# A nanobody against a secreted protein from Nonomuraea

The target, a secreted protein from Nonomuraea or possibly one domain of it: MQTTWRRIQAGAAAVGAAAAITFGVPAEAQAAVGWLHFSGHDSVLDPPKGCHRMWAPEMTVVNNTDATVSFYGDVECFTNATAIIHSGKQGPVRKLTQSYLVWR

The starting binder, a nanobody of 124 residues: QVQLQESGGGLVQTGGSLRLSCKASGRTSSINIMAWSRQAPGKQREFVASIWTDDGITYYSGSVKGRFTVSRDNAKETVYLQMNDLKPEDSAVYYCAAAILVETDDTARETDYWGRGTQVTVSS

Folding the sequences together gives this model.
């Protein structure tokens, strides 16, 4: 559905935006290192720690980052993770994803 | 095992303010995220605000952003929700929640804990 989930050049406080550039660019210490791949969606390099919004009915995720990523049916990355993909692992996310959490 | 206890709920008029508190006890040093959710009668529980315990990064639902502030004290066992400019639609039972994120060599797990809730009622 929405495939244009981009790291944002437009700036501040992007709504659940992964890779959004916020006001006052943070030190890299708050980002995972490596590639996070989603079947059918754009990949994310060095995803920032924290909650990211997306819309994905079903997908395969390849986590080539140094951080665990968990997936949620709500938009706020809290409670009842539908999948947890550990660093260096891959696997299916078989339920609708509306957000994902990068653990460090 | 983490126990969460909310306080500070009550009756307030539209435009008023309240401050909710949530005290965590038990294995509190393992908590990675503390959060507030709410549930009004006949509605599903909804996320309100959260704070990461290590760096203090916060998130807010769109309905409360700019009016509510989540914070933690220096002892890191208590999280607060300052609610300003309250509206009748903010009336709900407010729940405190905590998440523990655990990794091993092979696996990762999230464990969630919930408080019993505190009632907030905003009158017209």
């Amino acid at each position: 559905m929405q495939t244009t989930w981009r790291r944002i050049q437009a700036g501040a406080a992007a709504v659940g935006a992964a890779a959004a550039i916020t006001f006052g660019v943070p030190a890299e210490a708050q980002a995972a290192v490596g590639w996070l791949h989603f079947s059918g969606h754009d990949s994310v390099l060095d995803p920032p720690k924290g909650c990211h919004r997306m819309w994905a009915p079903e997908m395969t995720v390849v986590n080539n980052t140094d951080a665990t990523v968990s997936f949620y049916g709500d938009v706020e990355c809290f409670t009842n993770a539908t999948a947890i993909i550990h660093s260096g692992k891959q696997g299916p996310v078989r339920k609708l994803t509306q957000s994902y959490l990068v653990w460090r | 095992q983490v126990q969460l206890q909310e306080s500070g709920g009550g009756l307030v008029q539209t435009g008023g303010s309240l401050r909710l508190s949530c005290k965590a006890s038990g294995r509190t040093s393992s908590i990675n995220i503390m959060a507030w959710s709410r549930q009004a009668p006949g509605k599903q529980r909804e996320f309100v605000a959260s704070i990461w315990t290590d760096d203090g990064i916060t998130y807010y639902s769109g309905s409360v952003k700019g009016r509510f502030t989540v914070s933690r004290d220096n002892a890191k066992e208590t999280v607060y929700l300052q609610m300003n400019d309250l509206k009748p639609e903010d009336s709900a039972v407010y729940y405190c929640a905590a998440a523990i994120l655990v990794e091993t060599d092979d696996t990762a797990r999230e464990t969630d804990y919930w408080g019993r809730g505190t009632q907030v009622t905003v009158s017209s």

The site combines strands and loops of the target. Target Phe78 is surrounded by binder Ile33, Ala35, Ala97, Ala99 and Trp114, while target Trp103 meets side chains from the nanobody's CDR2 and CDR3 loops. Target Lys49 forms salt bridges with binder Asp54 and Asp55, and target Thr68, Tyr72 and His86 make hydrogen bonds with CDR3. Numbering runs sequentially along each chain and follows no antibody scheme.

Every structure and outcome here reflects how a structure prediction model sees the interface, and none comes from the laboratory. Each mutant is compared with its parent, the best design up to that point.

## CDR3 beside target Phe78 and Tyr72

The first mutant changes binder aspartate 112 to glycine and is predicted to bind much more weakly. In the parent, this CDR3 residue packs against target Thr79, but the mutant has no reliable pose. Glycine removes the side chain and loosens the backbone, and either effect could unsettle the end of the loop.

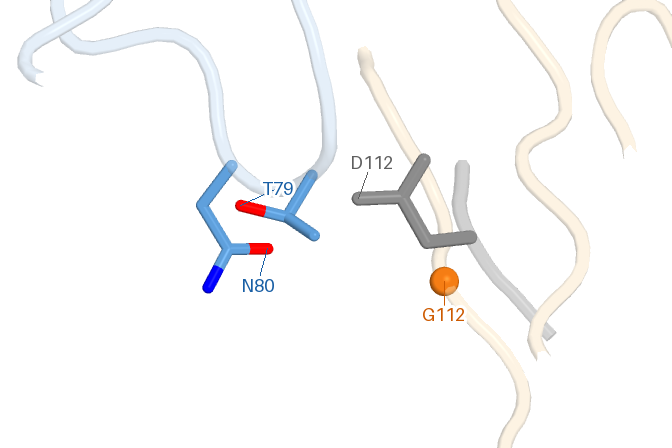
Aspartate 112 to glycine near target Thr79 and Asn80, with the old side chain in gray, the new residue in orange and target residues in blue. The close-ups each come from a single predicted structure, whose polar contacts are dashed; a bond that most other predictions lack is treated as absent in the text.

With binder glutamate 110 changed to methionine, the modelled interaction gets far weaker. Glu110 lies against target Tyr72 and hydrogen-bonds to it, whereas the mutant cannot be placed with confidence. Methionine has a similar reach but no comparable polar tip, so this particular parent may depend on a polar contact there.

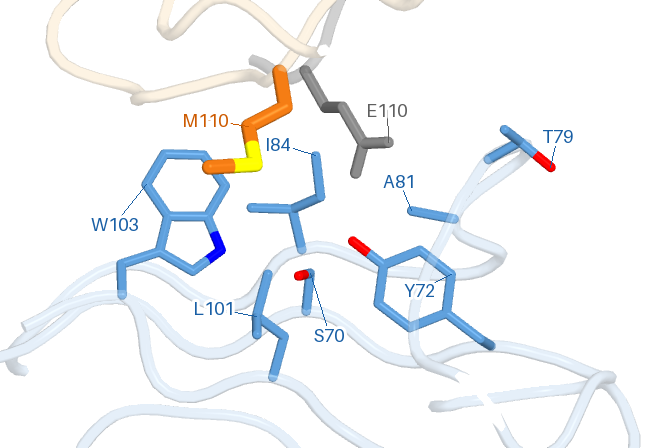
Glutamate 110 to methionine, overlaid on the parent's pose, with target Tyr72, Ile84 and Trp103.

Changing binder alanine 97 to phenylalanine puts the design far behind in the prediction. Ala97, at the base of CDR3, packs against target Phe78, and no convincing complex emerges once it is enlarged. Its small methyl group probably leaves room for the target's ring, room that a second ring would take up.

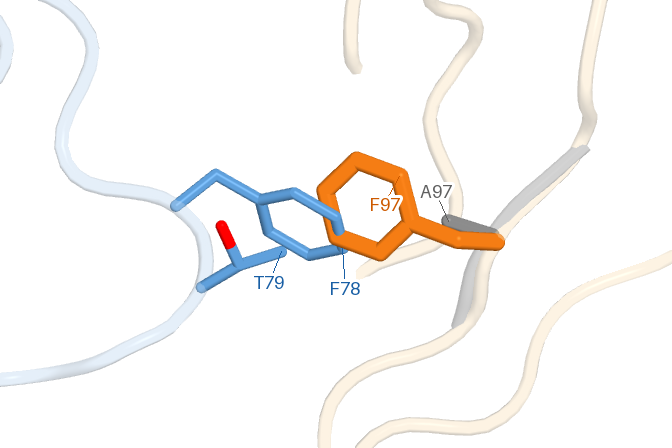
Alanine 97 to phenylalanine, overlaid on the parent's pose, beside target Phe78 and Thr79.

The mutant with binder glutamate 110 changed to glutamine comes out ahead in the prediction. Glutamine keeps both the packing and the hydrogen bond with target Tyr72, while binder Glu103 stops packing against target Trp103. These contacts do not explain the gain, although a neutral amide may be easier to bury than a carboxylate. This mutant becomes the parent.

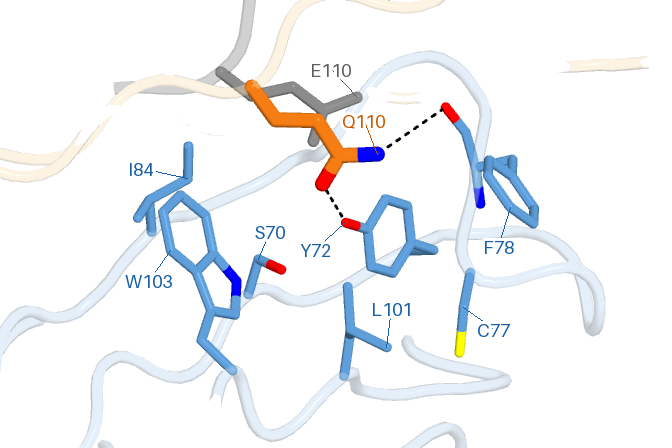
Glutamate 110 to glutamine among target Tyr72, Phe78 and Trp103.

## The surface around target Trp103

When binder tryptophan 52 becomes phenylalanine, the nanobody is predicted to bind much more tightly. In CDR2, Trp52 packs against target Lys49, Gly50 and Trp103. Phe52 keeps all three and adds target Leu101, and the pose shifts. Binder Asn32 and Ile33 now reach target Trp103, and framework Phe47 reaches target Phe78. In exchange, binder Ile33 leaves target Leu101, and binder Ser37 and Arg45 lose their contacts with target Glu76. The smaller ring plausibly lets the nanobody settle better around the two aromatic residues of the target. Phe52 is carried forward.

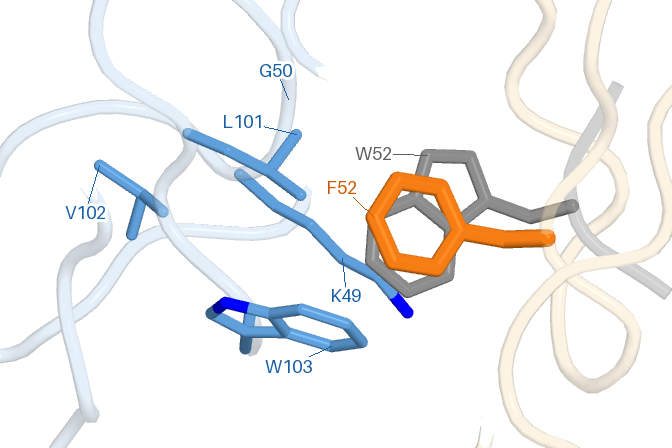
Tryptophan 52 to phenylalanine beside target Lys49, Gly50, Leu101 and Trp103.

Two CDR3 mutations together, glutamine 110 to methionine and aspartate 112 to phenylalanine, make the modelled interaction stronger. In the shifted parent, Gln110 hydrogen-bonds to the backbone of target Phe78 and packs against target Trp103. Met110 gives up the hydrogen bond but lies against both Ile84 and Trp103 of the target. Asp112 only grazes target Thr79, whereas Phe112 packs against Thr79 and Phe78. Elsewhere, binder Asp55 gains contact with target Gln30.

Broader nonpolar packing is a reasonable explanation, though the credit cannot be divided between the mutations. Methionine 110 fared badly in the starting design, so its effect evidently depends on its surroundings, perhaps the new pose or the neighboring ring. Both mutations pass into the parent.

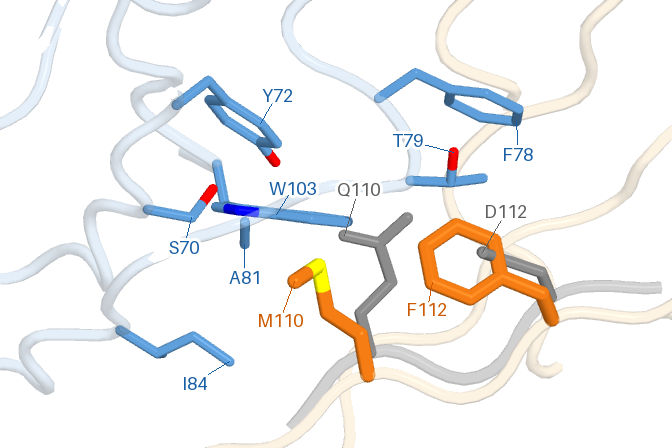
Glutamine 110 to methionine and aspartate 112 to phenylalanine, with target Phe78, Thr79, Ile84 and Trp103.

## CDR2 and CDR3 facing target Lys49 and Trp103

A mutant combining binder aspartate 55 to glutamine with binder leucine 101 to phenylalanine falls far behind in the prediction. In the parent, Asp55 of CDR2 touches target Gln30 and Lys49 and forms a salt bridge with the lysine. Binder Leu101, in CDR3, rests on target Thr68 and Trp103. The mutant has no dependable pose, and this pair alone cannot show whether lost charge or added bulk is responsible.

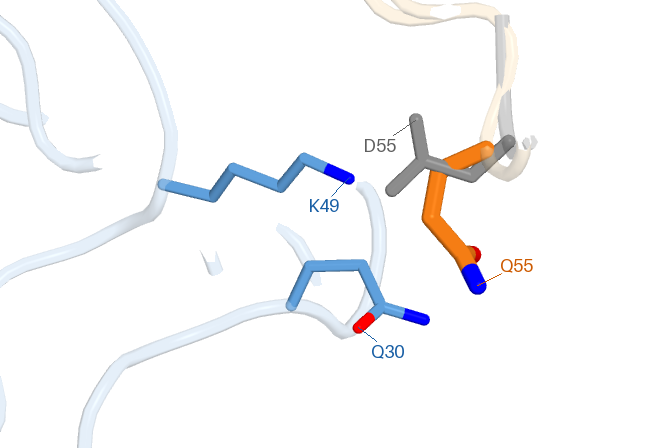
Aspartate 55 to glutamine, overlaid on the parent's pose, near target Gln30 and Lys49.

Changing binder phenylalanine 52 to isoleucine gives a design that is predicted to bind far more weakly. Phe52 spans target Lys49, Leu101 and Trp103, and with isoleucine the placement becomes uncertain. Both tryptophan and phenylalanine support a pose, which suggests that the position suits a flat aromatic face better than a shorter, branched chain.

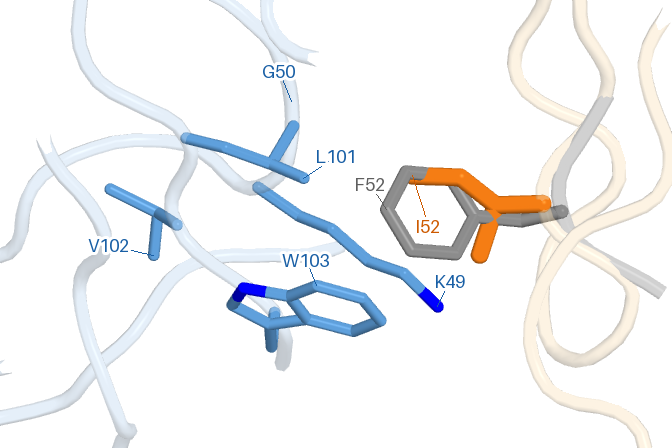
Phenylalanine 52 to isoleucine, overlaid on the parent's pose, with target Lys49, Leu101 and Trp103.

The modelled interaction gets much weaker when binder isoleucine 57 becomes threonine and binder threonine 107 becomes leucine. Ile57, in CDR2, packs against target Gln30 and Lys49, but Thr57 only brushes the lysine. In CDR3, position 107 makes marginal contact with target His86 both before and after. The visible loss is at 57, where a smaller, more polar residue covers less of the lysine's hydrocarbon stem, but a cost from Leu107 cannot be excluded.

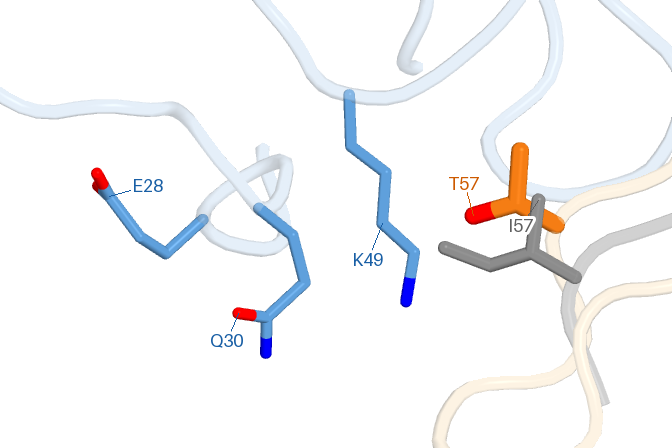
Isoleucine 57 to threonine near target Glu28, Gln30 and Lys49.

Binder isoleucine 57 to arginine, as a single mutation, comes out far behind in the prediction. The parent's packing against target Gln30 and Lys49 gives way to an uncertain pose. Arginine would bring a long, positive side chain close to the positive lysine, so repulsion and poor fit are both plausible causes.

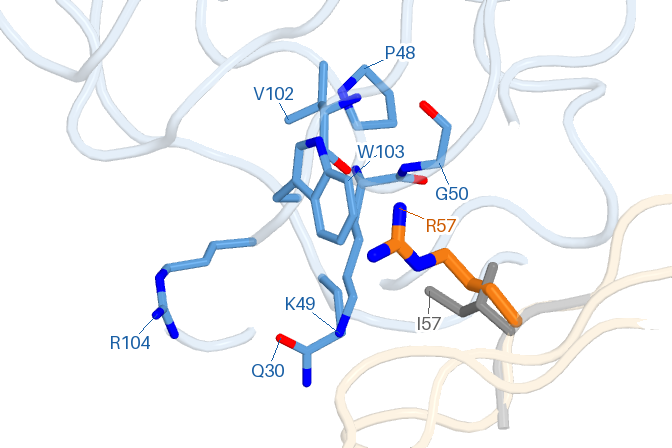
Isoleucine 57 to arginine, overlaid on the parent's pose, with target Gln30, Lys49 and Arg104.

With binder threonine 58 changed to tryptophan, the nanobody is predicted to bind much more weakly. Thr58, also in CDR2, has no consistent contact with the target, yet the mutant lacks a trustworthy pose. Contacts offer no explanation here, though the large ring might disturb the loop itself.

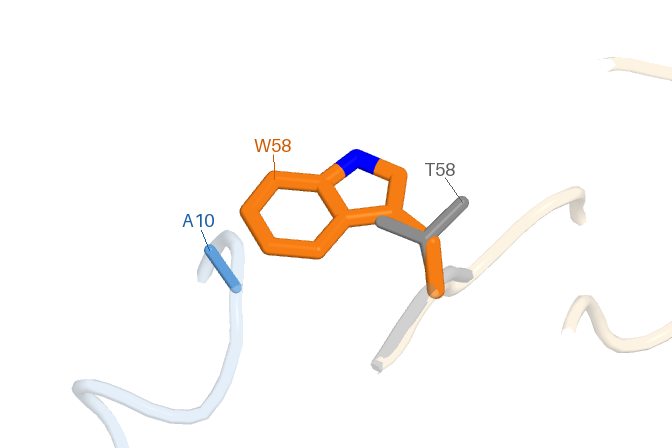
Threonine 58 to tryptophan, overlaid on the parent's pose, with target Ala10.

Binder leucine 101 to phenylalanine, this time alone, makes the modelled interaction far weaker. The leucine fits against target Thr68 and Trp103, and the mutant finds no settled position, perhaps because a rigid ring is too large for that space. Since this mutation suffices for a large loss, the earlier double mutant says little about glutamine at 55.

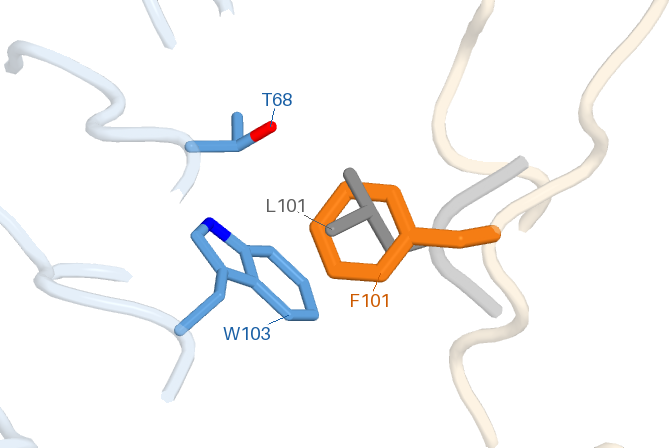
Leucine 101 to phenylalanine, overlaid on the parent's pose, beside target Thr68 and Trp103.

## CDR3 and the polar margins of the site

Pairing binder alanine 108 to glycine with binder methionine 110 to arginine leaves the design far behind in the prediction. In the parent, Ala108 packs against target Thr68 and His86, and Met110 against target Ile84 and Trp103. The mutant yields no credible pose. Glycine could loosen CDR3, and arginine would put a charge on a largely nonpolar patch, but the two effects cannot be separated.

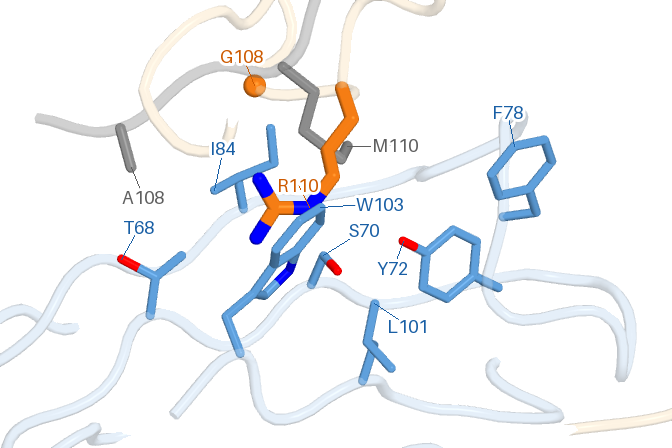
Alanine 108 to glycine and methionine 110 to arginine, overlaid on the parent's pose, with target Thr68, Ile84 and Trp103.

Changing binder alanine 108 to serine leaves the predicted binding essentially unchanged. Ala108 packs against target Thr68 and His86, while Ser108 hydrogen-bonds to both and still packs against Thr68. Binder Asp105 and Thr107 also gain backbone hydrogen bonds to target His86. The new bonds may only repay the cost of taking polar groups out of water. The parent keeps its alanine.

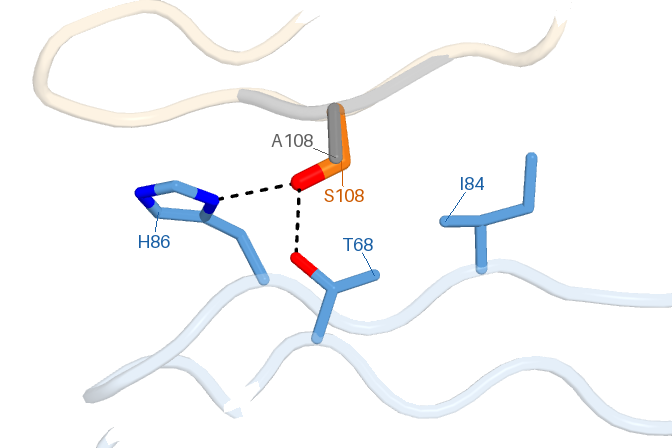
Alanine 108 to serine beside target Thr68, Ile84 and His86.

The mutant with binder methionine 110 and phenylalanine 112 both changed to glutamine is predicted to bind more weakly. Gln110 keeps methionine's contact with target Trp103, loses Ile84, and hydrogen-bonds to target Tyr72 and the Phe78 backbone. Gln112 bonds to that backbone too and still packs against Phe78, but loses target Thr79, as does binder Trp114. Binder Ile33 and Ala99 gain contact with target Phe78. The added hydrogen bonds apparently do not make up for the nonpolar pair's packing, and the parent stands.

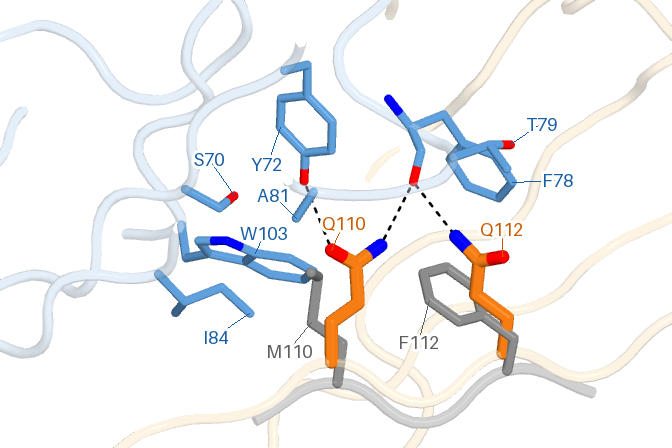
Methionine 110 and phenylalanine 112 to glutamine, with target Tyr72, Phe78, Thr79, Ile84 and Trp103.

When binder aspartate 55 becomes tryptophan and binder glutamate 103 becomes glutamine, the modelled interaction gets much weaker. In the parent, Asp55 pairs with target Lys49. Glu103, in CDR3, forms a salt bridge with target Arg104, hydrogen-bonds to target Thr68 and packs against target His86. No clear pose remains for the mutant. Losing both negative charges is a plausible cause, as is the bulk of tryptophan, and neither mutation is isolated.

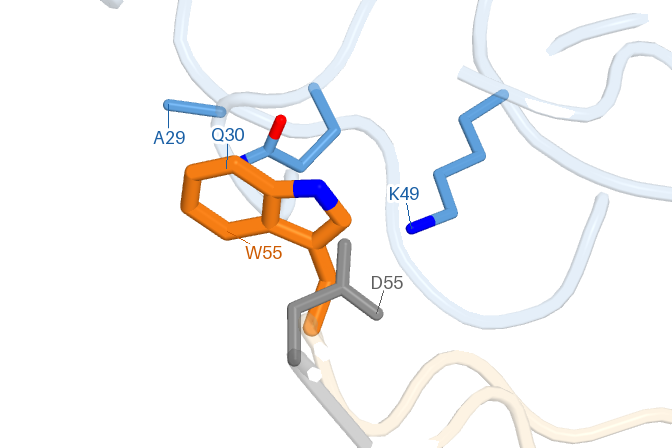
Aspartate 55 to tryptophan, overlaid on the parent's pose, near target Ala29, Gln30 and Lys49.

## The interface as a whole

The best design differs from the start by tryptophan 52 to phenylalanine, glutamate 110 to methionine (by way of glutamine) and aspartate 112 to phenylalanine. It is predicted to bind far more tightly than the starting nanobody, and its interface is modelled with confidence.

Its sequence: QVQLQESGGGLVQTGGSLRLSCKASGRTSSINIMAWSRQAPGKQREFVASIFTDDGITYYSGSVKGRFTVSRDNAKETVYLQMNDLKPEDSAVYYCAAAILVETDDTARMTFYWGRGTQVTVSS

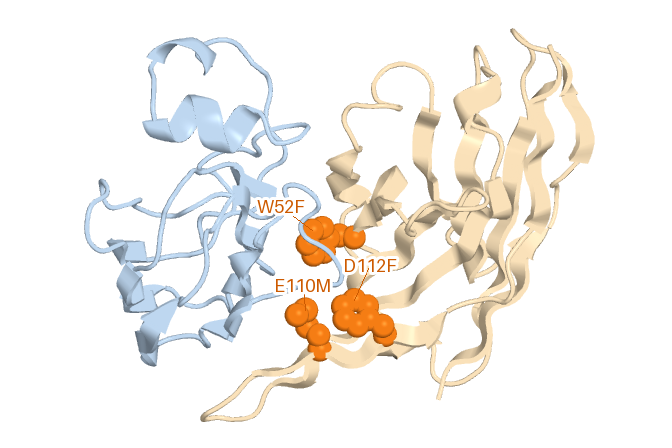
The whole final complex, with the target in pale blue, the binder in pale orange and the side chains that differ from the start as orange spheres.

The predictions favor a binder that fits closely around target Phe78 and Trp103. Around Phe78, this means a small residue at binder position 97, with the rings of Phe47, Phe112 and Trp114 nearby. Around Trp103, it means phenylalanine at binder 52, leucine at 101 and methionine at 110. The methionine is favored only in company with Phe52 and Phe112.

At the margins, the favored design covers target Lys49 with the nonpolar Ile57. It also sets Asp54 and Asp55 against target Lys49, Glu103 against target Arg104 and Asp106 against target Lys89, although none of these salt bridges is tested alone. Alanine and serine serve about equally at binder 108.

The predictions disfavor large rings at binder 58, 97 and 101, isoleucine at 52, arginine at 57 and, in the starting design, glycine at 112. Extra hydrogen bonds bring no predicted gain in the mutants that add them at 108, or at 110 and 112, so the modelled preference is for well-sized nonpolar side chains at the center, with acidic residues facing the target's basic rim.